# Nanobody variants against a WbqC-like protein from Cytophagales

Target, the WbqC-like protein: MAELIIEPHYLGSLEYFTQLINSERVFLEVHQHFSKQTFKNRCYLLSTRGAMPLTVPGKFTNRTPFKEVQIAHDQSWKRAHWGAFYSAYGKAPFFEFLADHFKDIWDRKHRFLLDLNFEMMTLCLKILQIDIPIEITESYQKKINTPLIDLREHIVPKKPFEERHLYIPSPYTQIFGSKFVPNLSIIDLLVSEGSNALEVLKKSSYPTGEQI

Starting nanobody, numbered sequentially along the chain: EVQLVESGGGLVQPGGSLRLSCAASGRTVSKLNMAWYRQAPGKGRELVAGIAFTGRIVYADSVKGRFTISRDNAKNTLYLQMNSLRPEDTAVYYCAAGKWYRNPDDGFKESDFDYWGQGTLVTVSS

Backbone model:
């Protein structure tokens, strides 16, 4: 079983979660410099036009380590993200069972992006009933040696997921639309499939021993 | 399975100091959200100090500047250094740990913790 090093994503994609659930242990990279327009502060929800981005507004410089990235003081993003979640998924089969858990996180104070991302990630893992060891990196290591798999800065929105060969879409019924929209935020899967979400993630993964 | 055992409580005079220890087993303290809670007689349990996975620390306003939370990974132990003790600090002090990350900025809820120690009594009186 492989160990993984990766940065924490905001409401990470199905692709991101396929890598988490197939790992023996996860090291969260928090010392890397923050980069804009990544899944670190952006996720995608189902939309009538395919996908809609949600972006957490951050305050940073070009040398800010991820762990030090602060969320903008303006609270309007929290209402906007909750509103988008409610609007997209309010009639989804499992929304009523999950919504309060996500609202509780969105309603809390969030000074640092790391804390928001980590809290959301662990809630999603809890809903999936996955209990994997998670550690925070103590320093930035440029070189990562086997058997640790380095996916830092690998899962990015600006490149098609098909090119990464990490995720195999396994369609499920989404709340609306006639065509399956792959690789949205994990919350699309959770509200759509509930207790079956883990099985969909497993089907969306390469078989053990074939990912390399 | 995490087990928590507090020690270091006792009787101390106002203005004195005391250090509480919480020995953890089953998981390293650096991989847990950990906190000290206290409960005075006839009152609810309240957060004193917490330390998250990430190393970020919060203090209750009533103890800020007097108390210091720390952890020692080699001894797998959480500490609470209590200085300038006051009679209102008299309480049973509990160590708590949770395996799921919760953001400390809004404080921790009691429900965020899965594991609790039995408590250690601190009495501050002359």

All structures and changes in binding described here are computed predictions, not measurements.

1. G107D places an acidic side chain in the binder's CDR3, where the backbone of G107 hydrogen bonds to target R108. The change is predicted to be severely damaging, so the starting design remains the reference, the best design so far. The variant cannot be placed reliably on the target. The loop may need glycine's flexibility or small size at this point.

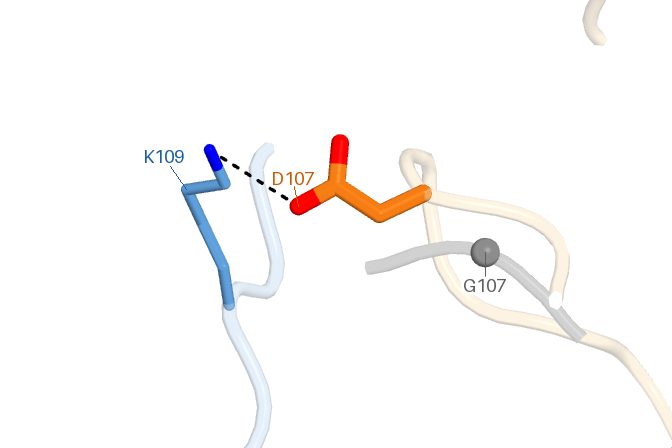
G107D near target K109, with the old side chain in gray, the new one in orange and target residues in blue. Only one of the repeated predictions is pictured each time, with dashes for its possible hydrogen bonds; some don't hold up in repeat predictions, and the text doesn't count them.

2. T54E replaces a CDR2 threonine that rests against target I136. The variant underperforms the reference in silico and is set aside. Its binding pose is uncertain, but a long, charged glutamate is plausibly a poor neighbor for a hydrophobic strand residue, since burying the carboxylate would strip it of water.

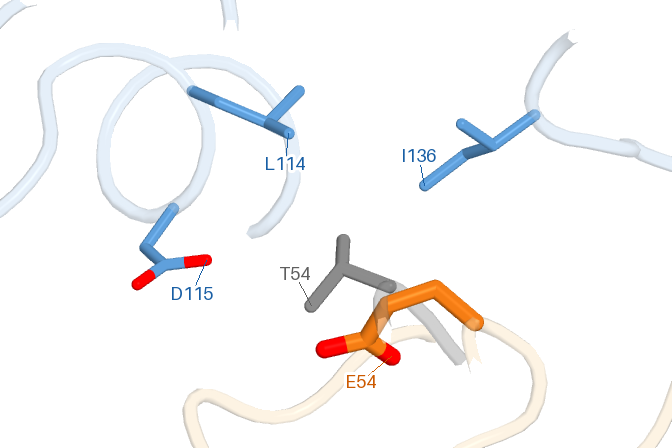
T54E with target L114, D115 and I136.

3. R102Q removes the charge from a CDR3 arginine that lies against target E119 and forms a salt bridge with it, while sitting near the positive target R108. The change is predicted to diminish binding and is not kept. No dependable pose emerges, so it is unclear whether charge, side-chain packing or loop shape is responsible.

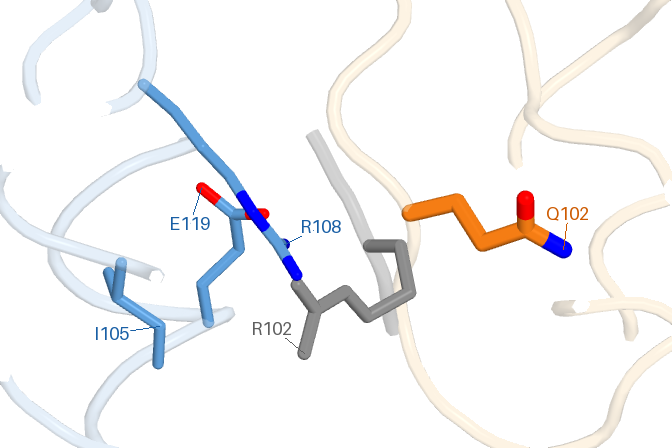
R102Q with target I105, R108 and E119.

4. N103D swaps an amide for a carboxylate in CDR3. The side chain of N103 hydrogen bonds to target H110 and the backbone of target K109 and touches target D115, while its backbone bonds to target R108 and E119. The change is predicted to be advantageous, and the variant becomes the reference. D103 loses the bond to K109, keeps the others and now also presses against H110. A closer fit to the histidine, in a basic stretch of the target, may outweigh the nearby negative charges of D115 and E119.

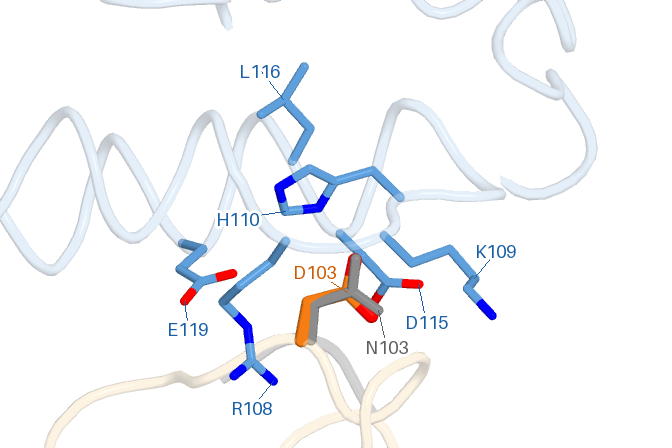
N103D among target R108, K109, H110, D115, L116 and E119.

5. Y101R replaces a CDR3 tyrosine that lies along the target helix over D115, F118, E119 and T122, hydrogen bonding to D115 and, through its backbone, to T122. Predicted binding diminishes sharply, and Y101 stays. The model finds no convincing placement for the variant. Although arginine could pair with the acidic residues, it probably cannot replace the broad aromatic surface that covers the helix.

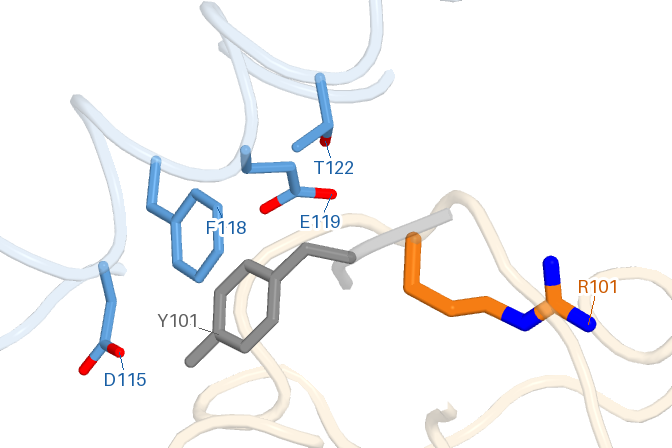
Y101R laid onto the reference pose, with target D115, F118, E119 and T122.

6. R56Y changes a CDR2 arginine that forms a salt bridge with target D115 and leans on target F112, close to the like charge of target R111. This variant underperforms by a wide margin in silico and is dropped. Its contacts cannot be assigned with confidence. Tyrosine could in principle stack with F112, but it offers D115 no positive charge, which may be the greater need.

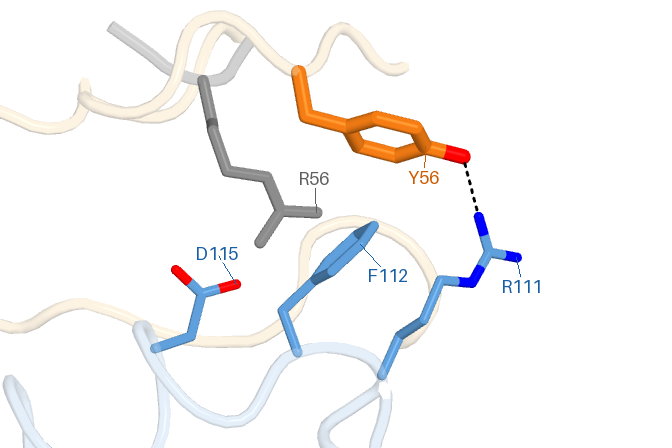
R56Y beside target R111, F112 and D115.

7. F53I exchanges a CDR2 aromatic ring, in contact with target F118, for a smaller branched side chain. The change is predicted to boost binding greatly and is carried into the reference. I53 still meets F118. Elsewhere, binder D106 gains a salt bridge with target R108, binder D103 is no longer close to the charge of target E119, and binder D105 loses a hydrogen bond to the backbone of target R111. Less bulk may let the binder seat itself better, although the contacts at position 53 do not explain so large a gain.

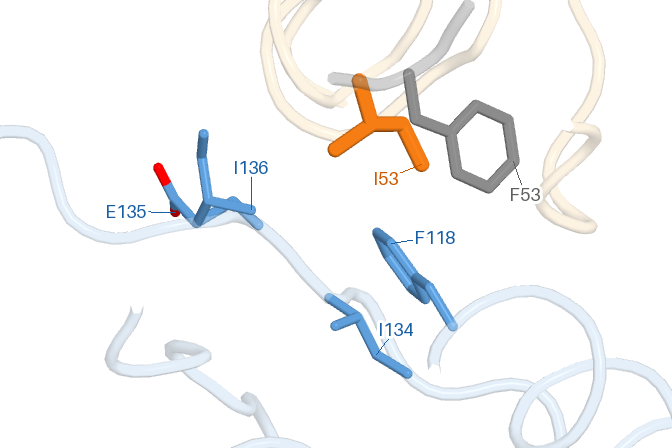
F53I with target F118, I134, E135 and I136.

8. R56P puts proline in place of the arginine that contacts target F112 and pairs with target D115. It is predicted to be highly damaging, and the reference keeps R56. No trustworthy pose is obtained. As with tyrosine, the missing positive charge is a likely cause, and proline may also distort the CDR2 backbone.

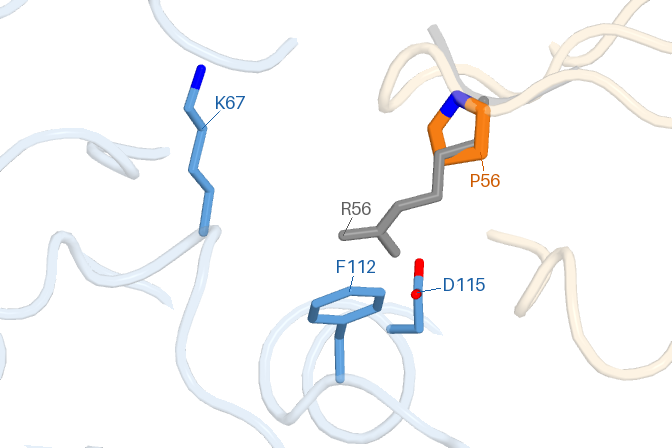
R56P laid onto the reference pose, with target K67, F112 and D115.

9. W100Y+Y101F+D103N alters three CDR3 residues. W100 covers target T122, L125, K126 and D131, Y101 hydrogen bonds to target D115 from its place on the helix, and D103 sits against target H110. In silico the combination greatly underperforms the reference and is discarded. Y100 reaches only T122 and K126, F101 lacks the hydroxyl that bonded to D115, and N103 keeps the hydrogen bond to H110 but not the close packing. Any of these losses could contribute, and this variant does not separate them.

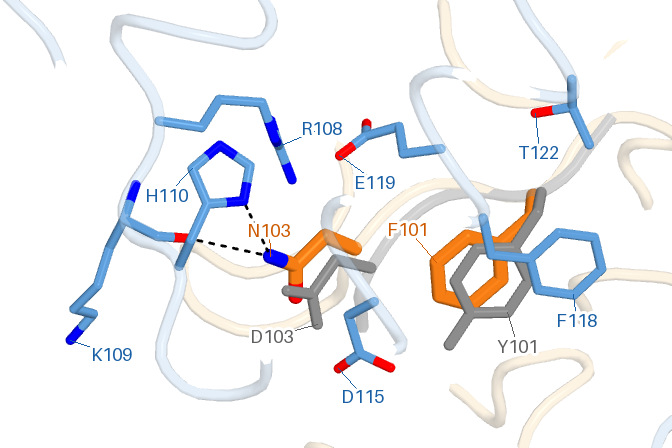
The D103N and Y101F changes, with target R108, K109, H110, D115, F118, E119 and T122.

10. D105E lengthens a CDR3 acidic side chain that only grazes target K109 and R111. The variant outperforms the reference in silico and takes its place. E105 lies against target K109, H110 and R111, which suggests that the extra methylene helps it reach this basic loop. There are trade-offs: binder T54 loses contact with target I136, and binder D106 gives up its salt bridge with target R108.

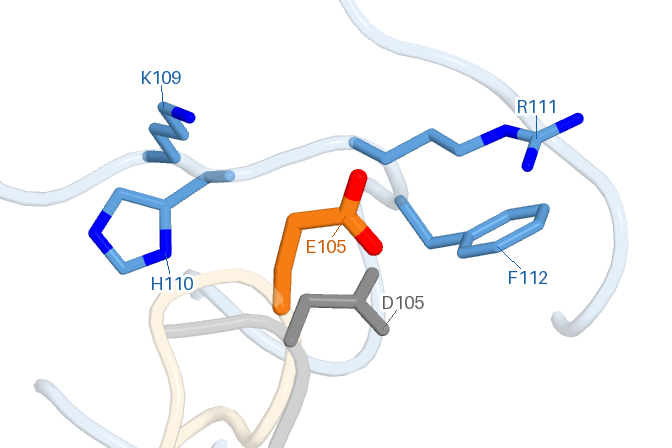
D105E beside target K109, H110, R111 and F112.

11. Y101F+R102Y+D103N changes consecutive CDR3 residues. In the reference, Y101 hydrogen bonds to target D115, R102 forms salt bridges with target D104 and E119, and D103 bonds to and rests on target H110. Together the changes are predicted to diminish binding steeply, and none is kept. The pose is too uncertain to show new contacts, and the loss cannot be traced to any single change.

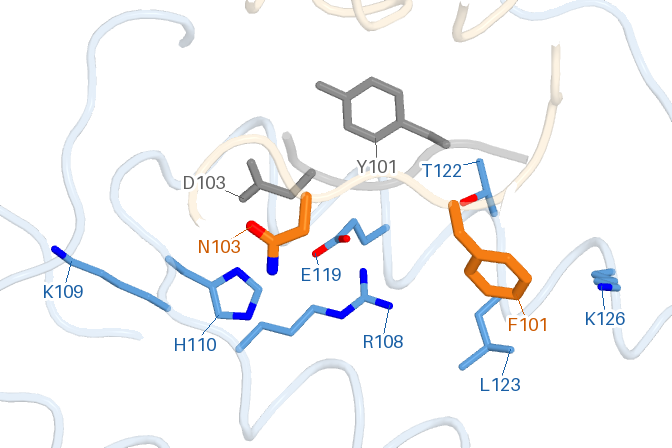
The D103N and Y101F changes, with target R108, K109, H110, E119, T122, L123 and K126.

12. D103H introduces an imidazole ring where the binder's aspartate fits against target H110 and D115 and hydrogen bonds to H110. The change is predicted to be very damaging, so D103 is retained. H103 still touches both residues and bonds to target E119 and the backbone of target K109, but the hydrogen bond to H110 is gone. That bond, which aspartate and asparagine can both make, may matter more than the new ones, and the ring may be too bulky for the site.

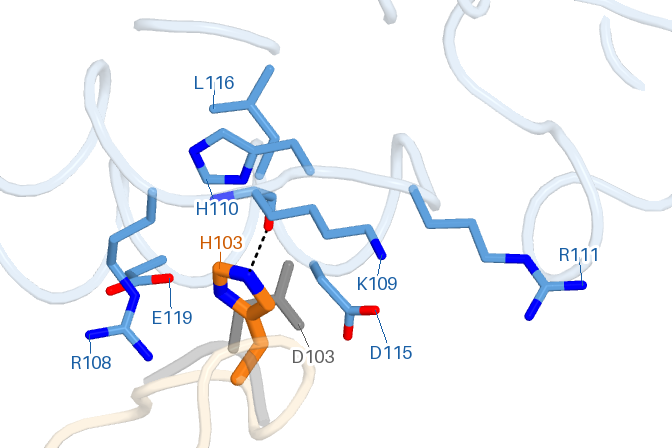
D103H among target R108, K109, H110, R111, D115 and E119.

13. W100Y+Y101L+K109R replaces the two CDR3 aromatics on the target helix, along with the binder's own K109. W100 contacts target T122, L125, K126 and D131, Y101 spans target D115 to T122, and binder K109 pairs with target D104 near target R108. The variant underperforms badly in silico, leaving the reference unchanged. It has no well-defined pose. Shrinking both aromatics plausibly uncovers the helix, though a contribution from K109R cannot be excluded.

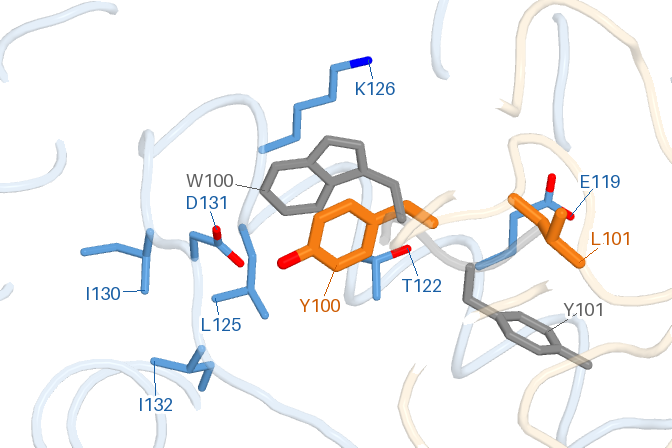
The W100Y and Y101L changes laid onto the reference pose, with target E119, T122, L125, K126 and D131.

14. D103N on its own restores the starting residue where the binder's aspartate engages target H110 and D115. Binding is predicted to diminish, and the aspartate stays. N103 keeps its backbone bonds to target R108 and E119 and still touches D115, but it neither bonds to nor rests on H110. This agrees with variant 4 and supports the idea that the carboxylate holds the histidine better than the amide does.

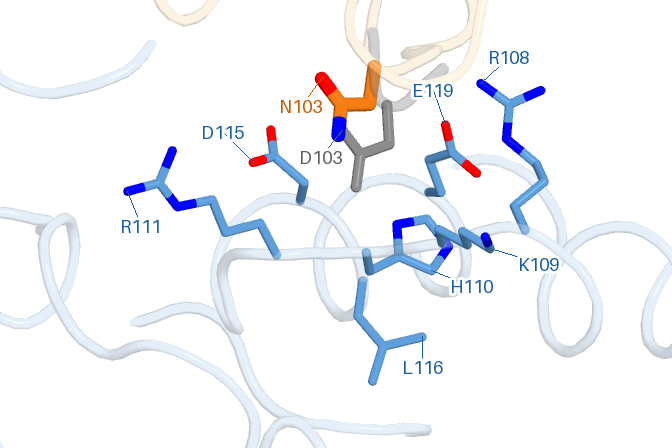
D103N among target R108, K109, H110, R111, D115 and E119.

15. R102F substitutes an aromatic ring for the binder arginine that lies against target R108 and E119 and forms salt bridges with target D104 and E119. The change is predicted to be damaging and is not adopted. F102 makes only glancing contact with R108 and E119 and cannot form salt bridges, although binder E105 gains one with target R111. The rigid ring may fit this polar edge of the site poorly.

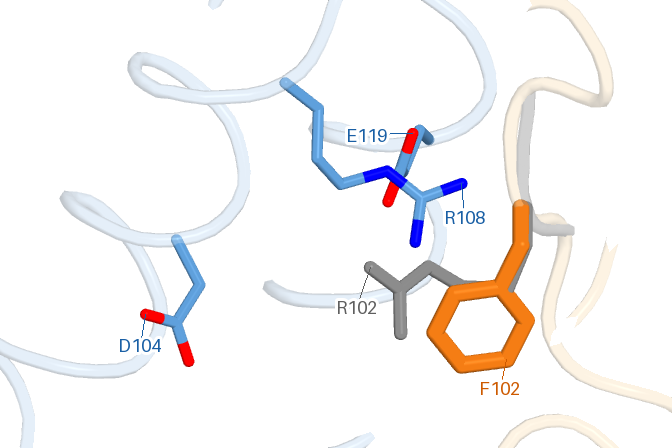
R102F with target D104, R108 and E119.

16. R102I places a compact aliphatic side chain at the same position, where arginine contacts target D104, R108 and E119. The change is predicted to be tolerated, with binding about level, and the reference keeps R102. Like phenylalanine, I102 hardly reaches R108 or E119, and binder E105 again pairs with target R111. The arginine's salt bridges therefore seem dispensable here. The contacts do not explain why isoleucine fares better than phenylalanine or glutamine.

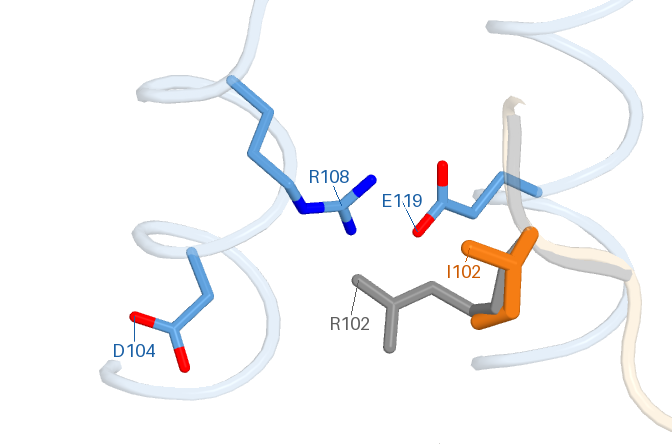
R102I with target D104, R108 and E119.

17. T28S+K31S+N33H alters CDR1. T28 and N33 have no lasting contact with the target, while K31 touches target R25, P133 and E135, pairing with E135 but sitting near the positive charge of R25. The combination is predicted to be advantageous and becomes the reference. S31 keeps only the P133 contact, and S28 and H33 make no steady contacts. Binder R27 now meets target P133, S30 meets target E135, and T54 returns to target I136. Removing the lysine may ease repulsion and let the loop settle closer, but no variant isolates that change.

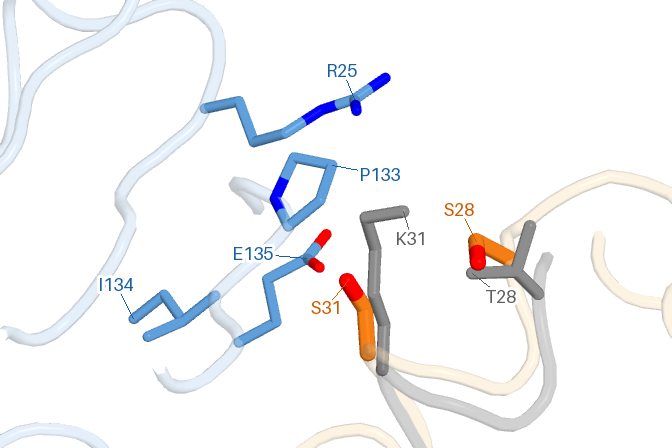
The K31S and T28S changes, with target R25, P133, I134 and E135.

The best design overall is variant 17, which carries T28S+K31S+N33H+F53I+N103D+D105E. It outperforms the starting nanobody by a wide margin in silico, and its interface is predicted with confidence.

Final sequence: EVQLVESGGGLVQPGGSLRLSCAASGRSVSSLHMAWYRQAPGKGRELVAGIAITGRIVYADSVKGRFTISRDNAKNTLYLQMNSLRPEDTAVYYCAAGKWYRDPEDGFKESDFDYWGQGTLVTVSS

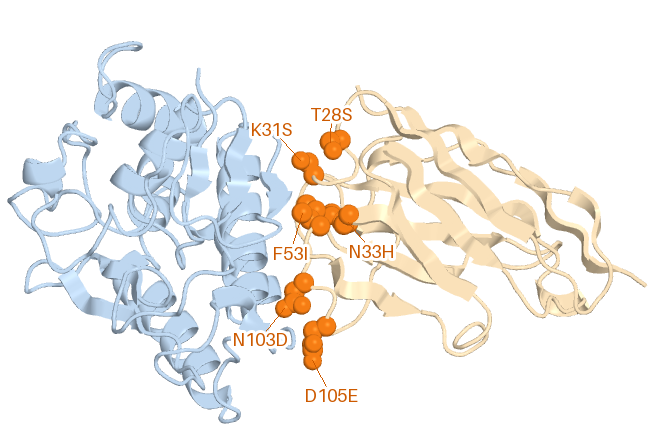
The whole final complex, with the target in pale blue, the binder in pale orange and the side chains that differ from the start as orange spheres.

The predictions favor a binder that covers the target helix with large aromatics: W100 over target T122, L125 and K126, and Y101 over target F118 and E119 with a hydrogen bond to D115. Every variant that replaces either is predicted to be much weaker, though W100 is only changed in combination. At the target's basic loop, they favor acidic side chains of suitable length, with a short D103 against target H110 and a longer E105 reaching target K109 and R111.

In CDR2, the predictions favor a compact hydrophobic I53 on target F118, a small uncharged T54 by target I136, and a positive R56 paired with target D115. In CDR1, S28, S31 and H33 are favored as a set, with the loop lying against target P133 and E135. Binder position 102 accepts arginine or isoleucine.

The binder changes to avoid, by these predictions, are glutamate at 54, tyrosine or proline at 56, arginine at 101, glutamine or phenylalanine at 102, histidine or asparagine at 103, and aspartate in place of G107.